Target, a VapC family toxin from a type II toxin-antitoxin system of Sphingomonas: MTIVYPDTSIIVSAYTDEISTPISAAWIESIGNDDLTTSPWIETEIAAALAGKTRGRLISRDKRLALANIIRDLLSQSAVLIPIRQGHFTLAADFITRSEKPLRAGDALHLAIAADAGATIWTLDRPMVEAGQALALDVCLLT

Starting design, a 73-residue minibinder: NDDDDESADATIDLFLGNNGSPKFMKMTKQYVKDNGLSPLLPADSKFSEDEKRSLVFAIYLRVRRIFRRIYGQ

Modelled complex:
Amino acid sequence: MTIVYPDTSIIVSAYTDEISTPISAAWIESIGNDDLTTSPWIETEIAAALAGKTRGRLISRDKRLALANIIRDLLSQSAVLIPIRQGHFTLAADFITRSEKPLRAGDALHLAIAADAGATIWTLDRPMVEAGQALALDVCLLT
Amino acid sequence: NDDDDESADATIDLFLGNNGSPKFMKMTKQYVKDNGLSPLLPADSKFSEDEKRSLVFAIYLRVRRIFRRIYGQ
Repeated sequence: MTIVYPDTSIIVSAYTDEISTPISAAWIESIGNDDLTTSPWIETEIAAALAGKTRGRLISRDKRLALANIIRDLLSQSAVLIPIRQGHFTLAADFITRSEKPLRAGDALHLAIAADAGATIWTLDRPMVEAGQALALDVCLLT
Repeated sequence: NDDDDESADATIDLFLGNNGSPKFMKMTKQYVKDNGLSPLLPADSKFSEDEKRSLVFAIYLRVRRIFRRIYGQ
């Protein structure tokens, strides 16, 4: 049994109209509810991504609110929550300090949360995969 | 609001058609009502047809996971 942690890019892609929507939607549907994990950090990042799409006029405010509620319902009812702990922040900082590849603070926190839970991270972001694999972490690129 | 619900049901039927079982379609329509989404889907909403289609797809994707948990599919 392998539990998986989709980063924000996969969830936003599946539930909004993006080029990667078919791949992300199919991937989410392939993962059982008990195998799909999430964290409060993903919720924050989804809110930021939807806000950005609204400012960029890719979605209206009413559609933003509807999508936010649909995604919150998915994550609260159909995913396993990994609680955030203070040690996740310390580990994320350690990942960044040791990384020879660029690694954003938010991505490092995803890596730390997933590593602590023994979950495999899936993402659309190749730089994040390269950084995580160079740190010998369990991270996969969705293509 | 009953008019919004009826028009939203028609939009759901239009975009999902006969691809879902009667149980799935009923669950989808009820999800739309329970989550206050009916005003966004009528033919006279300010959403384009493409915007409505993508919102219906997001609803479909969510309801499929609920349906699978309940009915084991």

The site is mostly helical. On the target, nonpolar and aromatic residues such as A14, Y15, A25, I28, I70 and L74 are bordered by the charges of E29, D62, K63 and D73, and by a loop running from I31 to D34. The binder meets this surface mainly with its fourth helix. All structures and binding effects here come from computation, not from measurement.

The starting design is the first working design, and A58L enlarges an alanine on its fourth helix that only grazes the target's Y15, L67 and I70. Against the target, this variant is predicted to perform far worse than the working design. No reliable pose emerges, probably because the helix lies too close to the target here to admit a leucine.

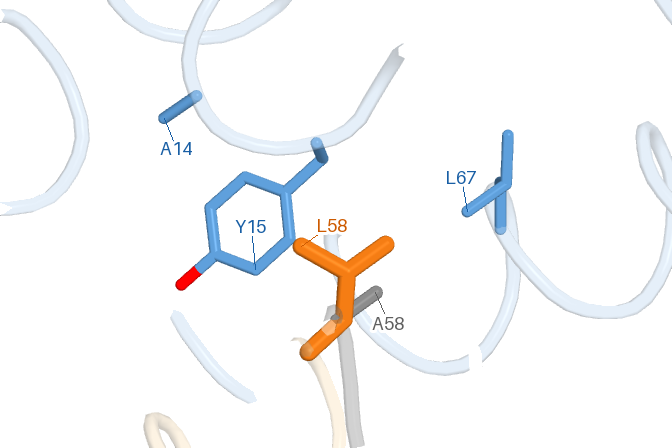
A58L beside the target's A14, Y15 and L67, with the old side chain gray, the new one orange and target residues blue. Here and below, any dashes link polar atoms that lie close in one sampled model; the discussion ignores those that don't recur across predictions.

F57D replaces the neighboring ring, which rests on the target's T21 and A25. One would expect this variant to bind much more weakly than the working design. The complex becomes uncertain, plausibly because aspartate removes a hydrophobic cover and puts a charge against a largely nonpolar patch.

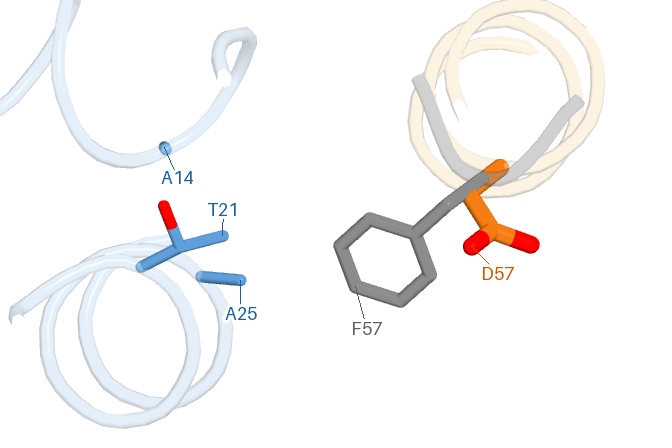
F57D with the target's A14, T21 and A25.

L61A and I66Y come together. The binder's L61 nestles among the target's A14, Y15, A25 and E29, while its I66 just brushes D73. The pair is expected to weaken the complex greatly, and no dependable binding mode remains. Shrinking the leucine could leave a cavity and the tyrosine could crowd the edge, but their effects cannot be separated.

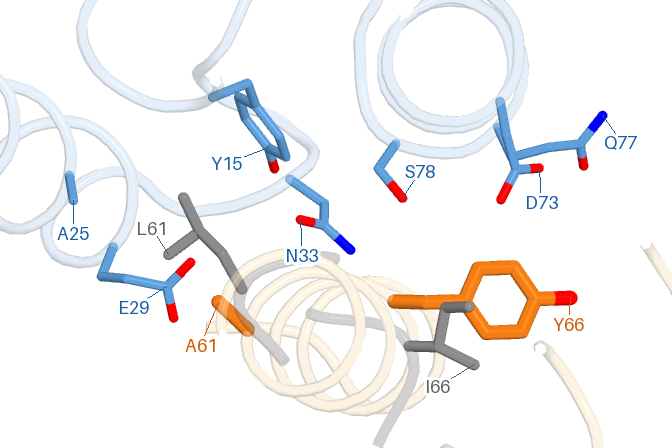
L61A and I66Y, laid onto the earlier pose, with the target's Y15, A25, E29 and D73.

Y31F removes the hydroxyl from a tyrosine on the second helix that hydrogen-bonds to the target's D73, and R64K alters the salt-bridge partner of the target's E29. The variant is predicted to perform worse than the working design. K64 keeps the salt bridge and the binder's L37 gains contact with I70, but F31 only skims I70 and D73. The missing hydrogen bond is a reasonable suspect, though the lysine may contribute.

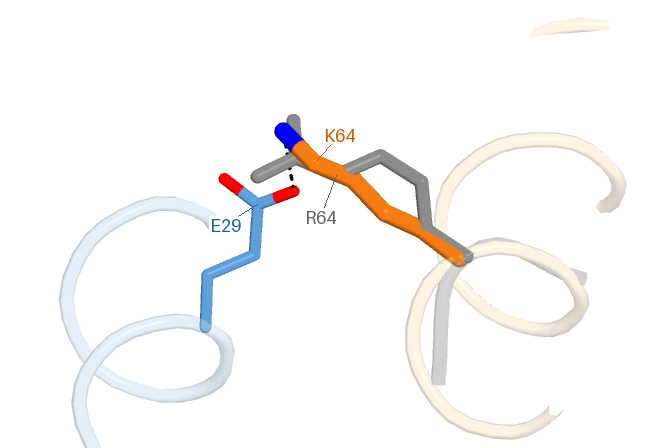
R64K next to the target's E29.

S54R and R65E both change the fourth helix. S54 touches the target's D17 and hydrogen-bonds to K63, while R65 lies against I28 and hydrogen-bonds to N33 and the backbone of I28 and I31. One would expect far weaker binding, and the variant finds no convincing placement. Either swap could be responsible: arginine brings bulk and like charge toward K63, and glutamate cannot donate hydrogen bonds to backbone carbonyls.

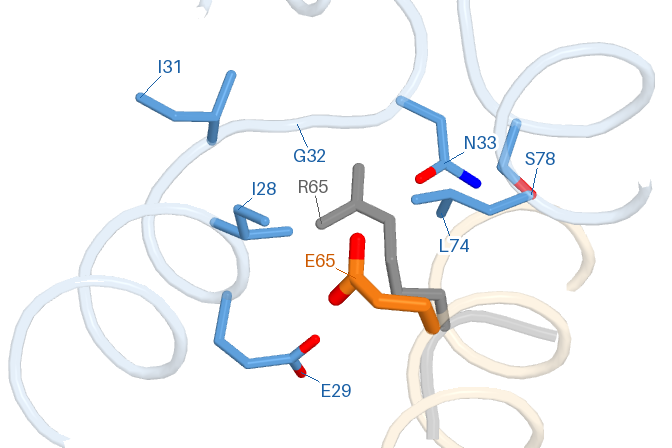
R65E, laid onto the earlier pose, with the target's I28, E29, I31 and N33.

R65H changes that same loop-binding arginine alone. This swap is expected to weaken the complex severely, leaving the pose unresolved. Histidine can donate a hydrogen bond, but it is probably too short to reach the target's backbone at I28 and I31 as arginine does.

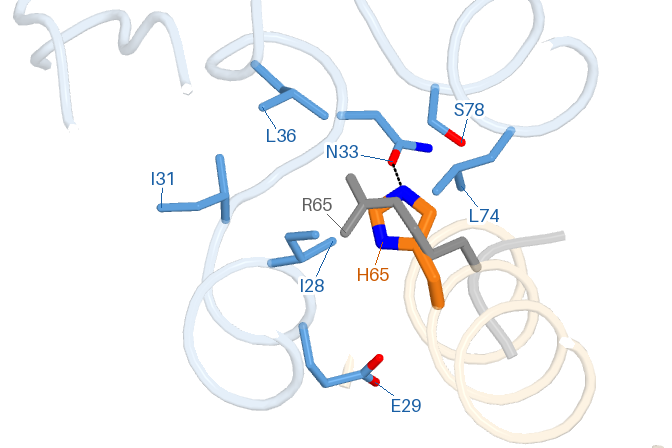
R65H near the target's I28, I31 and N33.

R62E reverses the charge of a binder arginine that lies along the target's I70, D73 and L74, forms a salt bridge with D73, and hydrogen-bonds to S78 and the D73 backbone. The variant is predicted to fare far worse than the working design. It has no trustworthy pose, consistent with repulsion from D73 replacing attraction.

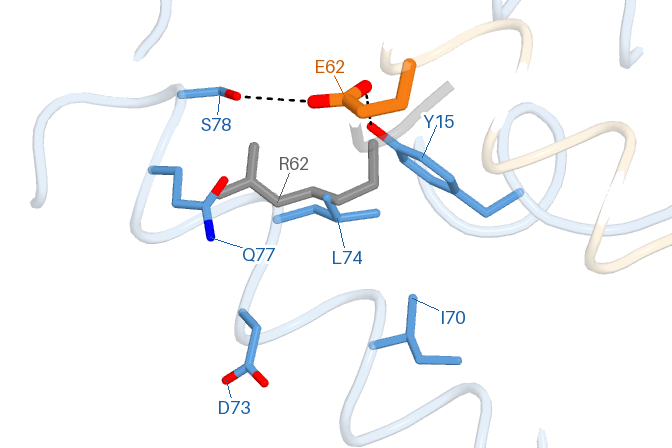
R62E among the target's I70, D73, L74 and S78.

R62K keeps the positive charge facing D73 and comes with E51Q, which neutralizes a binder glutamate in faint contact with the target's K63. One would expect this pair to bind much less tightly. Again the complex is ill defined. Lysine may not reproduce arginine's hydrogen bonds, or the charge at 51 may matter more than its light contact suggests.

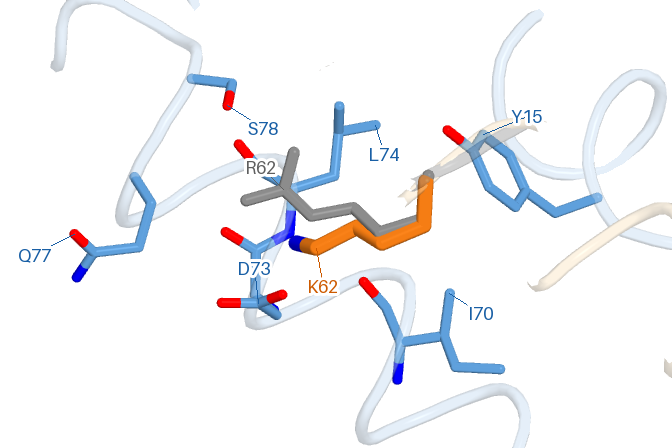
R62K, laid onto the earlier pose, with the target's I70, D73, L74 and S78.

R64Y and R65Q replace adjacent binder arginines, one paired with the target's E29 and the other bonded to the backbone of I28 and I31. Together they are expected to weaken the complex greatly, and no reliable pose survives. Losing both positive charges near E29 is a likely cause, although each swap's share is unknown.

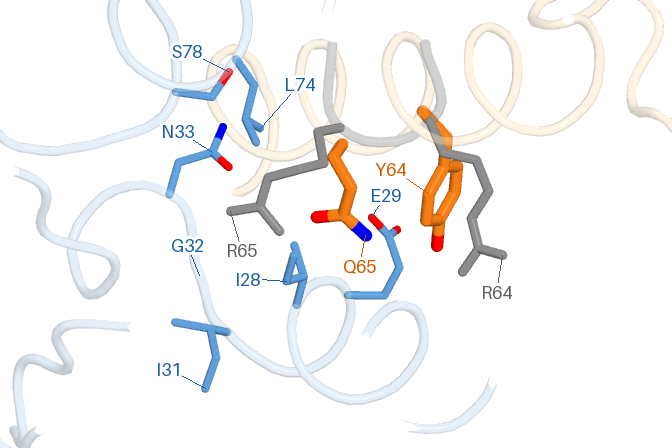
R64Y and R65Q, laid onto the earlier pose, with the target's I28, E29, I31 and N33.

R62N puts a short, neutral amide in place of the arginine that engages the target's D73 and S78. Against the target, this variant is predicted to perform better, and it becomes the working design. N62 hydrogen-bonds to Y15 and the I70 backbone while fitting against Y15 and L74. The binder's L37, A58 and R65 gain contact with I70, Y15 and S78 respectively, though L61 loses touch with E29. A compact polar side chain seems to let the helix settle against Y15, outweighing the lost salt bridge.

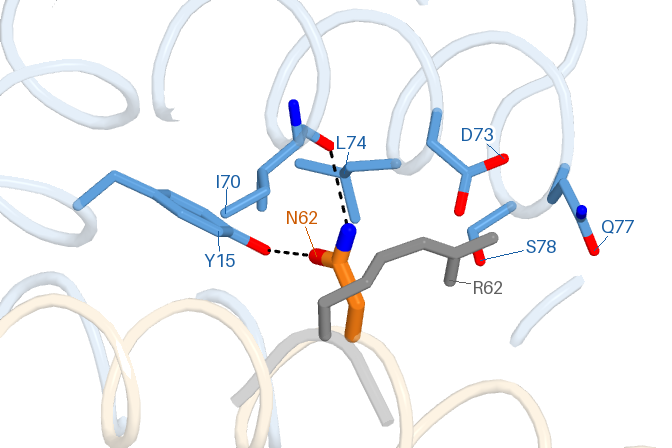
R62N with the target's Y15, I70, D73 and L74.

E51A trims a glutamate that, in the new working design, hydrogen-bonds to the target's S60 and leans on K63. One would expect this variant to bind more weakly. Alanine scarcely reaches K63 and offers S60 no bond, which suggests that this polar contact is useful.

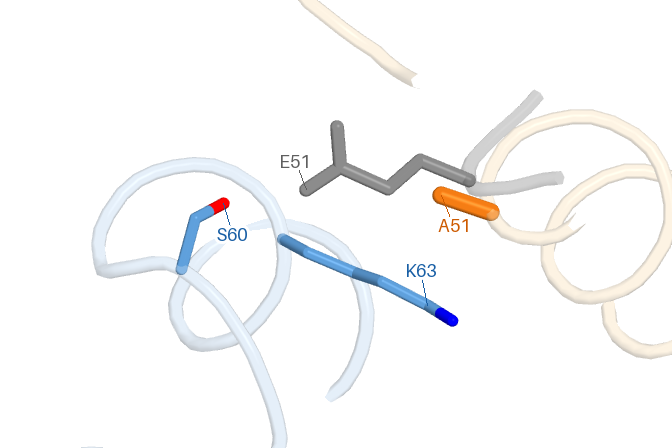
E51A beside the target's S60 and K63.

R65N shortens the binder arginine that bonds to the backbone of I28 and I31 and now also touches S78. The swap is expected to weaken the complex severely, and the binder has no settled position. The amide that suits 62 probably lacks the reach needed at 65.

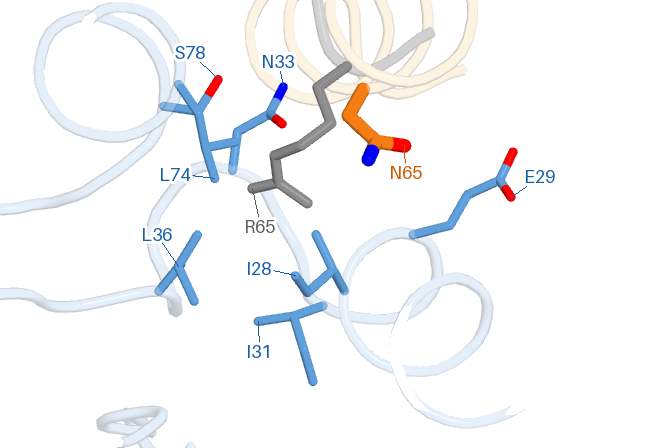
R65N, laid onto the earlier pose, with the target's I28, I31, N33 and S78.

E51G removes the entire side chain that meets the target's S60 and K63. The variant is predicted to perform far worse than the working design. G51 makes a backbone hydrogen bond to K63, but the S60 bond is gone. Glycine's tendency to destabilize helices may explain why it costs more than alanine.

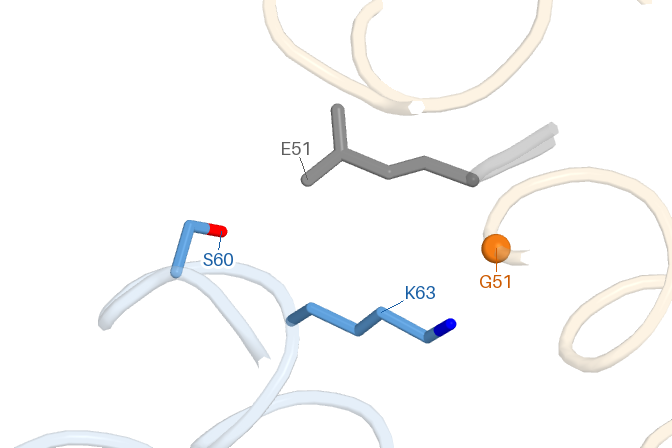
E51G beside the target's S60 and K63.

Y31L replaces the tyrosine bonded to the target's D73, while N62R restores arginine in place of the asparagine bonded to Y15 and I70. One would expect much weaker binding than with the working design, and no credible pose appears. This sequence differs from the starting design only by Y31L, so the tyrosine seems important for holding the pose, at least with arginine at 62.

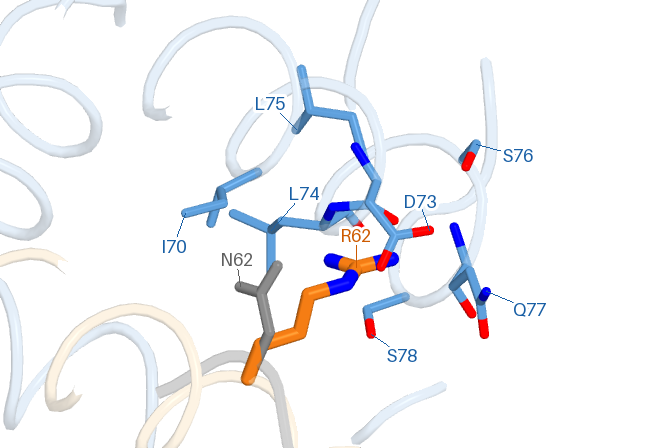
N62R, laid onto the earlier pose, with the target's I70, D73, L74 and S78.

N62I substitutes a nonpolar side chain of similar size for the asparagine that bonds to the target's Y15 and I70 backbone. It is expected to weaken the complex greatly. I62 sits against I70, D73 and L74 without those bonds. The binder's L37 loses I70 and its L61 loses A14, despite new hydrogen bonds from R65 to N33 and from R69 to Q77. Small size alone therefore seems insufficient without the amide's polarity.

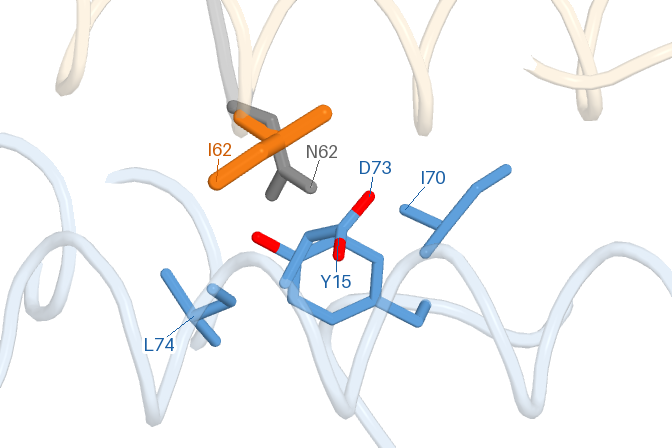
N62I with the target's Y15, I70, D73 and L74.

G20Q and F47L both alter binder loops. G20 has no persistent contact with the target, while F47 lies against D62 and K63. The variant is predicted to outperform the working design and takes its place, carrying both swaps forward. Q20 still has no lasting contact, L47 retains only K63, and E51 gains a hydrogen bond to the S60 backbone. The smaller leucine may let E51 approach more closely, but neither swap can be credited alone.

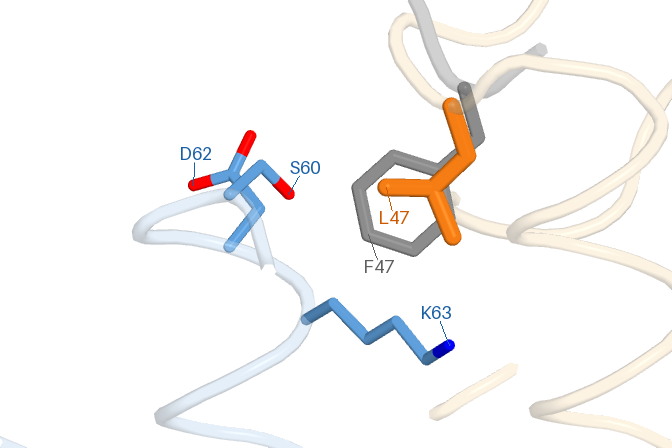
F47L near the target's S60, D62 and K63.

Y60D replaces a binder tyrosine that hydrogen-bonds to the target's E29, and R65I replaces the arginine bonded to the backbone of I28 and I31. One would expect weaker binding, so neither swap is kept. D60 makes no steady contact, while I65 rests on I28, E29 and L74. The binder's N62 trades packing on L74 for I70, and Y31 and F57 lose packing on D73 and A25. Isoleucine's nonpolar contacts may help preserve a pose, but apparently do not repay the lost hydrogen bonds.

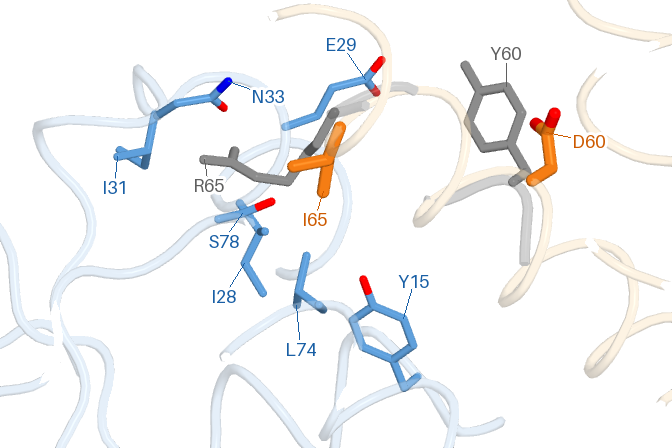
Y60D and R65I with the target's I28, E29, I31 and L74.

The best design overall carries G20Q, F47L and R62N, and is predicted to bind far better than the start, with a confidently modelled interface: NDDDDESADATIDLFLGNNQSPKFMKMTKQYVKDNGLSPLLPADSKLSEDEKRSLVFAIYLNVRRIFRRIYGQ

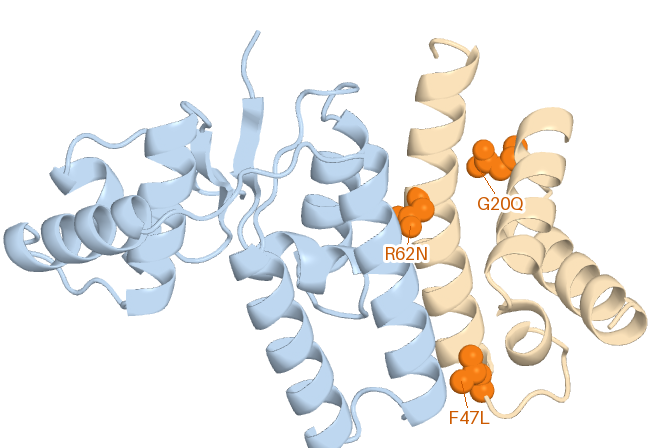
The final complex, with the target pale blue, the binder pale orange and side chains that differ from the start as orange spheres.

The predictions favor a binder whose fourth helix fits closely against the target's A14, Y15 and A25, with hydrophobic F57 and L61 and a small residue at 58. At 62 they favor asparagine, which bonds to Y15 and the I70 backbone. At 65 they favor arginine, long enough to reach the backbone of I28 and I31.

Around this core, they favor a glutamate at 51 facing the target's S60 and K63, and a tyrosine at 31 facing D73. Y60 and R64 at the target's E29 are worth retaining, and leucine at 47 accompanies a predicted gain, though each was changed only alongside another swap. The modelled results argue against bulk at 58, acids at 57 or 62, isoleucine at 62, alanine or glycine at 51, and shorter substitutes for arginine at 65.